Client: The target is an ABM domain-containing protein from the Terrabacteria group: MQNGLTVELVTFKLNEGADEAAFLQAADAVMADTRQLPGYVRRELLKGDDGQWIDVVHWRSRADALAAAELFNTLPSAQAFGSFLDFTSLTMLHPVQALVWDN

The starting nanobody is: QVQLQESGGGLVQAGDSLRLSCTTSGSTFPPLAMGWFRQAPGEEREFGASIITRGFTYYADSVKGRFTISRDNAKNTVYLQMNSLKAEDTAVYYCAADDDFRGVRPERFDYWGQGTQVTVSS

Co-folded model of the target and the binder:
Amino acid sequence: MQNGLTVELVTFKLNEGADEAAFLQAADAVMADTRQLPGYVRRELLKGDDGQWIDVVHWRSRADALAAAELFNTLPSAQAFGSFLDFTSLTMLHPVQALVWDN
Amino acid sequence: QVQLQESGGGLVQAGDSLRLSCTTSGSTFPPLAMGWFRQAPGEEREFGASIITRGFTYYADSVKGRFTISRDNAKNTVYLQMNSLKAEDTAVYYCAADDDFRGVRPERFDYWGQGTQVTVSS
Repeated sequence: MQNGLTVELVTFKLNEGADEAAFLQAADAVMADTRQLPGYVRRELLKGDDGQWIDVVHWRSRADALAAAELFNTLPSAQAFGSFLDFTSLTMLHPVQALVWDN
Repeated sequence: QVQLQESGGGLVQAGDSLRLSCTTSGSTFPPLAMGWFRQAPGEEREFGASIITRGFTYYADSVKGRFTISRDNAKNTVYLQMNSLKAEDTAVYYCAADDDFRGVRPERFDYWGQGTQVTVSS
């Protein structure tokens, strides 16, 4: 049995009156920077119901995810992305894949 | 595994400033979330301030504009700068930490310090 990837799960809503198109442009910029961080595997940004967003990032380990979080906040792209988020709605979890089915 | 130690509490007069420190140990990386909570006699522990990594900060309305949370990962330390202190700020102040962030309620933080007393006389 292999240890699974660490999945960073961030859920949030945007600030009142936020421009979704501008948010998606900021998200795209931060994805380009994130993919270069050590341990990055893949990312999906999901639009849910009732204004909820889910940002899913796969990392090789929990240590990689936590180290990336420290580097991430020094990037202008991350600061721009974060400025759209309603902090009071924010959660960040780091579960590990227990079972994985791939084809 | 993460251990937290607060320092910097004491007796001050209303209007004074005080800086609290919280040093973390027992972890390879800084906790994702750090926060300061406080508990006055006979009351439940209440949220004061939190910082996620070094970038995102949030404050309770009662302290916003007067308190500032910051962190210095080179020293494994989180600070709470408390300005314009009032008698109602008298409490035991607790440092808390977590590797996730699930909101600002006390039960959402896994690691806690032992607390430091702040007393503000009028």

Consultant: All structures and binding changes here come from a computer's assessment of predicted interfaces, not from measurement.

Client: Numbering sequentially along each chain, what does T53F/D100S do in the binder?

Consultant: It ranks lower. Thr53 originally touches target Ala69 and hydrogen-bonds to target Asn73, while Asp100 forms a salt bridge with target Arg62 and hydrogen-bonds to His94. The mutant cannot be placed reliably, so its contacts are unknown.

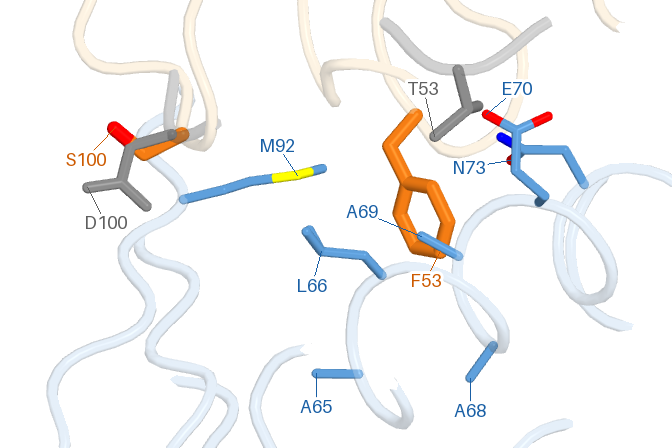
T53F/D100S overlaid on the earlier pose near target Ala69 and Asn73, with old side chains gray, new ones orange and target residues blue. Each close-up shows one of several predicted models, with close polar atoms joined by dashes; some don't hold up in repeat predictions, and the text doesn't count them.

Client: What about P30G/F56T?

Consultant: The modelled interface deteriorates, so the starting design stays. Gly30 trades proline's packing against target Glu70 for a backbone hydrogen bond. Thr56 still meets target Phe87 but misses Gly82. The smaller residues may bury less surface.

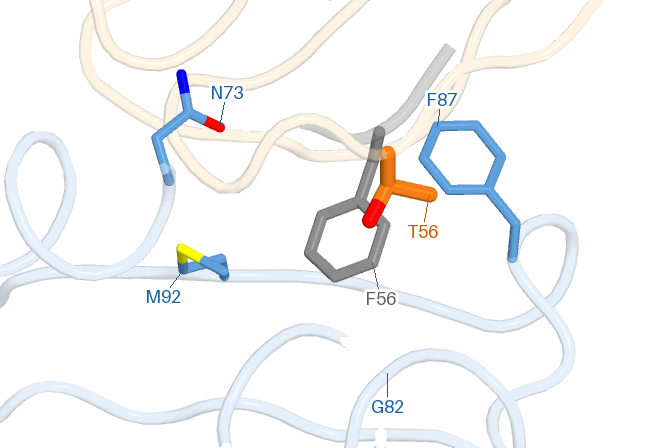
F56T with target Gly82 and Phe87.

Client: And R54W/Y58E?

Consultant: Predicted affinity rises, making this the best design so far. Arg54 only grazes the target, whereas Trp54 nestles against its Val10, Ala69, Phe72 and Met92. Glu58 gives up tyrosine's contacts with target Phe87 and Thr88. A large ring on a hydrophobic patch plausibly outweighs that loss, though neither edit is isolated.

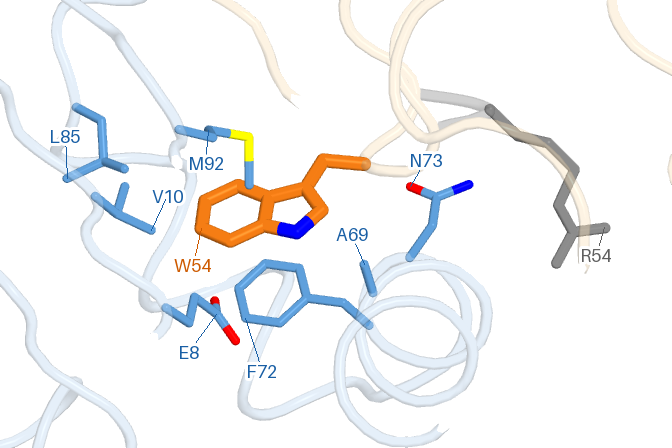
R54W, with the old binder overlaid on the new pose, near target Val10, Ala69, Phe72 and Met92.

Client: How does adding T53V/G55Q/F56Y/F101Y fare?

Consultant: It ranks higher, and all four edits carry forward. Val53 lies against target Ala69 and Met92, suitably nonpolar partners, where threonine met Glu70. Gln55 adds a hydrogen bond to the backbone of target Asn73. Tyr56 keeps target Phe87 but loses Leu90, which Tyr101 picks up while retaining its backbone bond to target Met92. No single edit can take the credit.

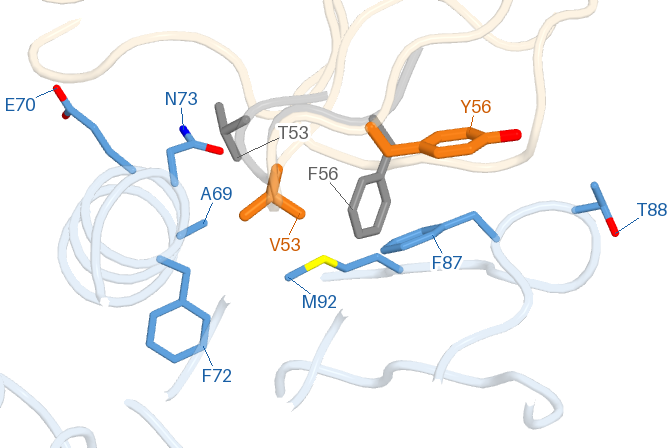
T53V/F56Y with target Ala69, Phe87 and Met92.

Client: What happens with Y56S/D100T?

Consultant: It ranks far worse, with no dependable pose to explain why. The edits remove the ring resting on target Phe87 and the carboxylate beside target His94, and either could matter.

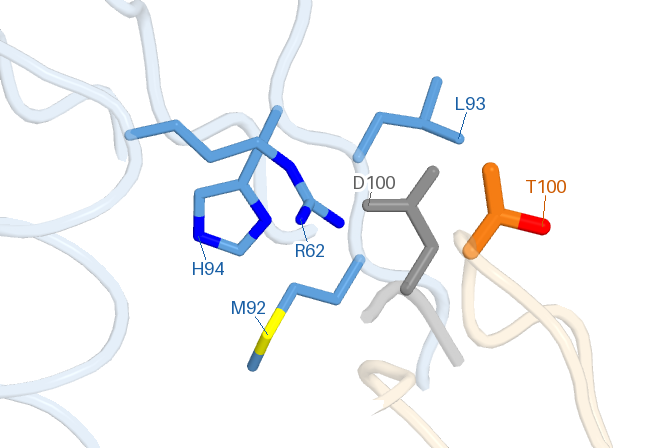
D100T with target Arg62, Leu93 and His94.

Client: And F29Y/Y56F/D99S/D100E?

Consultant: Predicted affinity falls sharply. Tyr29 loses target Ala67, and Ser99 surrenders aspartate's salt bridge to target Arg62 and its contacts with Leu66 and His94. Glu100 gains a bridge to that arginine and Phe56 adds target Gly82, but these apparently do not compensate.

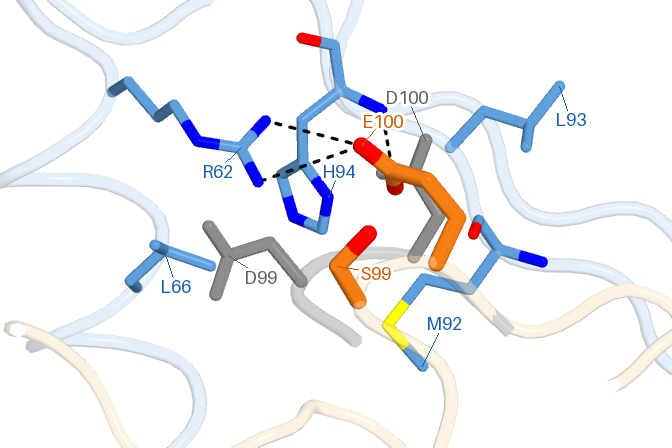
D99S/D100E with target Arg62, Leu66 and His94.

Client: What of F29Y/P30I/Y56S/Y101F?

Consultant: It is predicted to be very harmful, though the contacts hardly explain it. Tyr29 exchanges target Ala67 for Leu66, while Ile30, Ser56 and Phe101 keep their predecessors' partners. Serine may cover target Phe87 less well than a ring does.

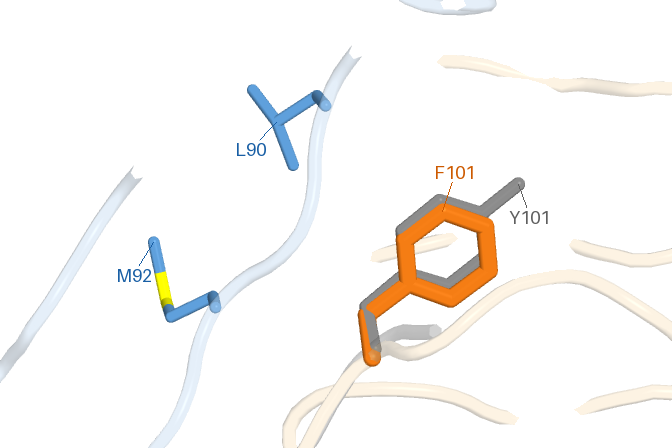
Y101F with target Leu90 and Met92.

Client: How about P30R/L32V?

Consultant: The modelled interface improves, and this becomes the best design so far. Where proline simply rested against target Glu70, Arg30 forms a salt bridge, and it adds a backbone hydrogen bond with target Arg62. Val32 keeps leucine's contact with target Met92. The pose shifts, bringing Trp54 onto target Val10 and Ala69 and taking Phe29 off target Ala63 and Ala67. Both charge pairing and reseating may contribute.

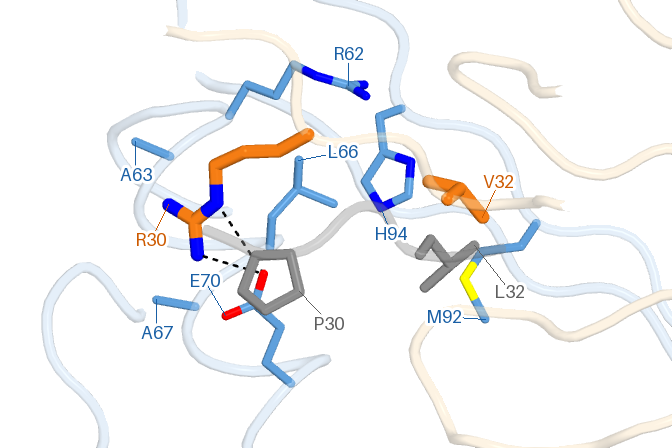
P30R/L32V with target Arg62, Glu70 and Met92.

Client: What does R30P/V32L/Y56F/Y101F do?

Consultant: It ranks far lower. Pro30 loses the salt bridge to target Glu70, and Trp54 leaves target Ala69, Phe87 and Leu90 for Phe81 and Leu85. The other edited positions keep their partners, although the missing tyrosine hydroxyls could still matter.

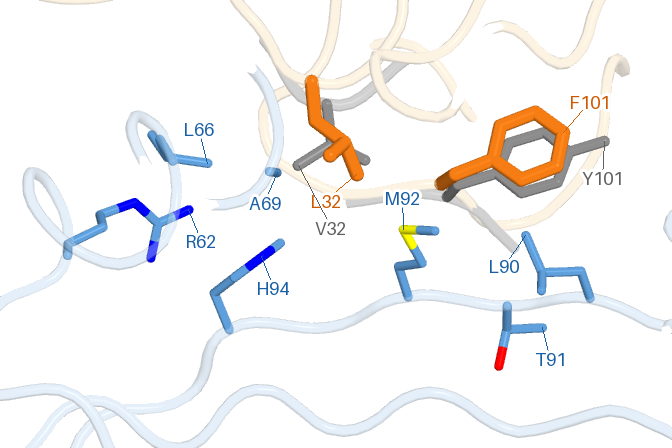
V32L/Y101F with target Leu90 and Met92.

Client: And D99S/D100E on its own?

Consultant: It is predicted to be harmless, ranking about the same, and is not kept. The salt bridge to target Arg62 passes from Asp99 to Glu100, which also engages target His94 more fully. This suggests that either position can supply the negative charge.

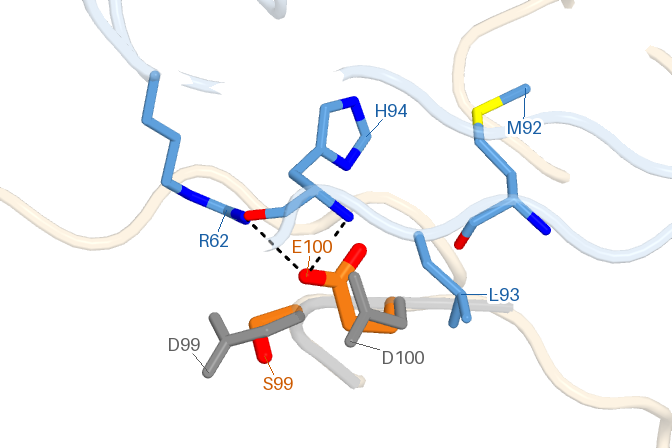
D99S/D100E with target Arg62, Leu93 and His94.

Client: What about R30P/D99E?

Consultant: Predicted affinity falls. Glu99 preserves the salt bridge to target Arg62, but both edited positions lose their backbone hydrogen bonds with it, and Pro30 cannot pair with the charge of target Glu70. Trp54 also slips off target Phe87 and Leu90.

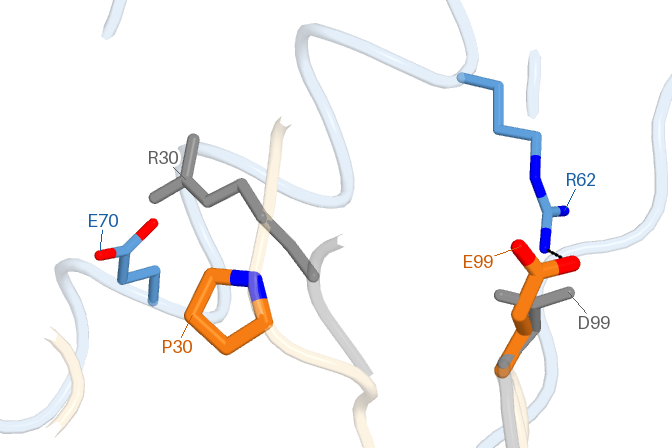
R30P/D99E, with the old binder overlaid on the new pose, near target Arg62 and Glu70.

Client: How does R30E/Y56F/D100E/Y101D fare?

Consultant: The modelled interface deteriorates badly. Glu30 loses the bridge to target Glu70 and may repel it. Asp101 keeps the backbone bond to target Met92 but lacks the ring that covered Leu90. Phe56 now reaches that leucine, and Glu100 takes over the bridge to target Arg62, seemingly without making up the difference.

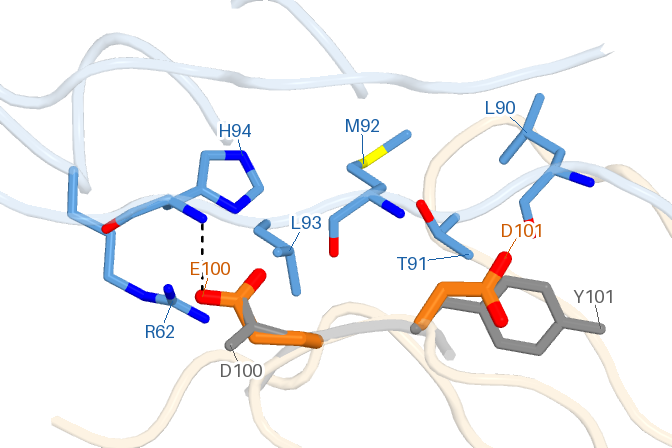
D100E/Y101D with target Arg62, Leu90, Met92 and His94.

Client: And W54F/Y56R/D100E/G103L?

Consultant: It ranks much worse and has no trustworthy pose. In the best design so far, Trp54 spans the hydrophobic patch, Tyr56 meets target Phe87, Asp100 meets target Leu93 and His94, and Gly103 has no stable partner. Shrinking one ring and replacing another with a charge could spoil the fit, but that is conjecture.

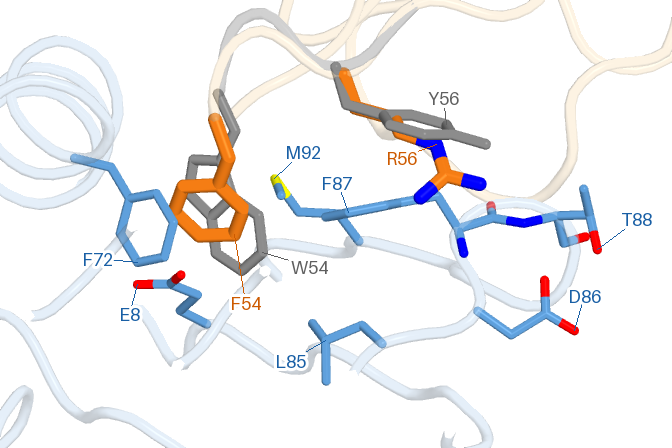
W54F/Y56R overlaid on the earlier pose near target Phe72, Phe87 and Met92.

Client: What happens with W54Q/D99L?

Consultant: Predicted affinity falls steeply. Polar Gln54 abandons the hydrophobic patch and only brushes target Asn73, while uncharged Leu99 loses the salt bridge to target Arg62. The binder shifts, and Val53 leaves target Ala69 and Glu70. Each edit seems to bring unsuitable chemistry to its site.

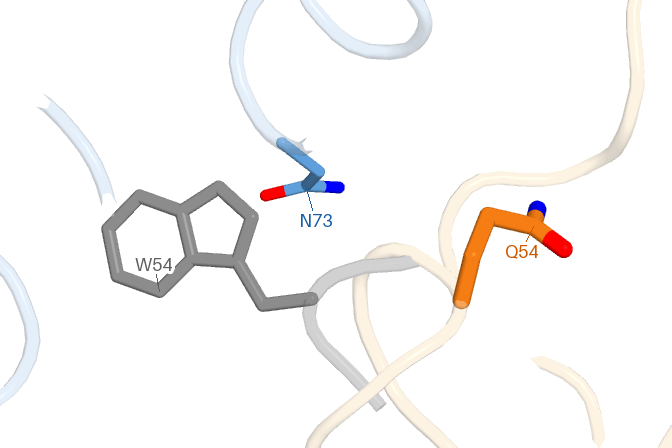
W54Q, with the old binder overlaid on the new pose, near target Asn73.

Client: What of V53S/W54F?

Consultant: This mutant ranks far lower. Ser53 makes only glancing contact where valine sat against target Ala69 and Glu70. Phe54 reaches those two residues but misses the rest of tryptophan's patch, suggesting that an aromatic ring alone may not suffice.

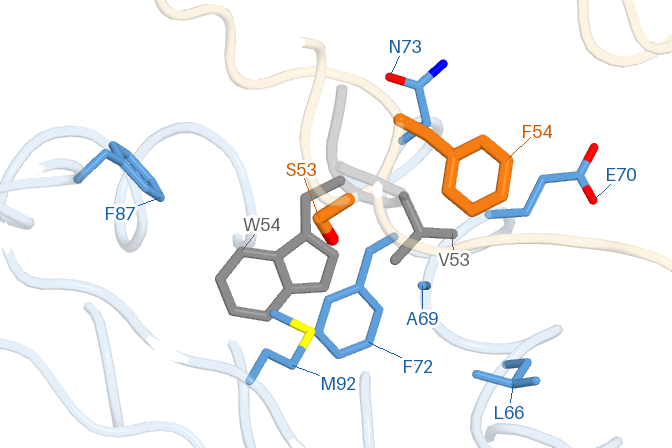
V53S/W54F with target Ala69, Glu70, Phe72 and Met92.

Client: And R30I/V32F/Q55I/D100I?

Consultant: It is predicted to be strongly harmful. Ile30 loses the bridge to target Glu70, Ile100 loses the hydrogen bond to target His94, and position 55 moves from target Asn73 to Phe87. In a shifted pose, bulky Phe32 meets target Arg62, Ala65, Leu66 and His94 instead of Met92. The new hydrophobic contacts apparently cannot replace the polar pairings.

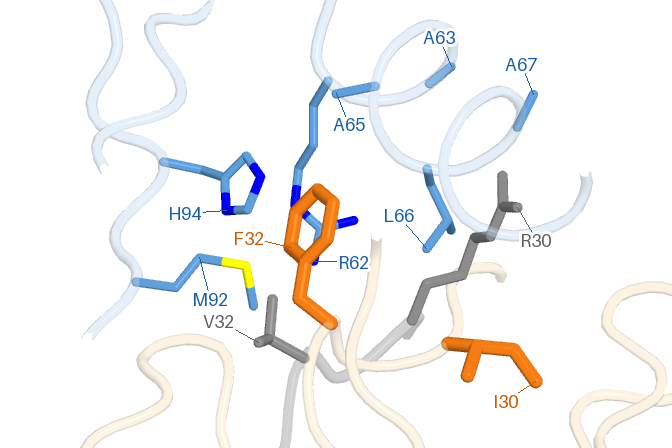
R30I/V32F with target Arg62, Ala65, Leu66 and His94.

Client: Which design is best overall?

Consultant: The one carrying P30R/L32V/T53V/R54W/G55Q/F56Y/Y58E/F101Y, which ranks far better than the start and has a confidently predicted interface: QVQLQESGGGLVQAGDSLRLSCTTSGSTFRPVAMGWFRQAPGEEREFGASIIVWQYTEYADSVKGRFTISRDNAKNTVYLQMNSLKAEDTAVYYCAADDDYRGVRPERFDYWGQGTQVTVSS

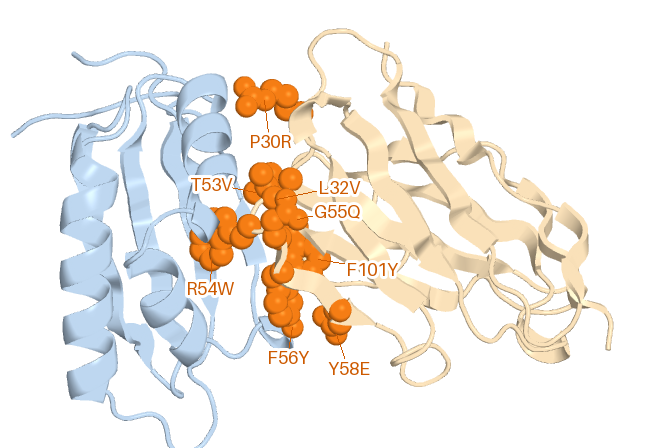
The final complex, with the target pale blue, the binder pale orange and side chains that differ from the start as orange spheres.

Client: So what does this target want from a binder?

Consultant: The predictions favor a hydrophobic center flanked by matched charges. In CDR2, that means tryptophan at 54 across target Val10, Ala69, Phe72, Phe87, Leu90 and Met92. It is supported by small, nonpolar Val53, by Gln55 against target Asn73 and by Tyr56 against target Phe87.

In CDR1, they favor arginine at 30 opposite target Glu70 and compact valine at 32 against target Met92. In CDR3, they favor an acid at 99 or 100 for target Arg62, hydrogen bonding from 100 to target His94, and Tyr101 covering target Leu90 while its backbone pairs with Met92.

Because the edits come in groups, these individual preferences are inferences. The predictions argue against shrinking Trp54, replacing Arg30 or Tyr56, putting an acid at 101, or trading the CDR3 acids for hydrophobic side chains.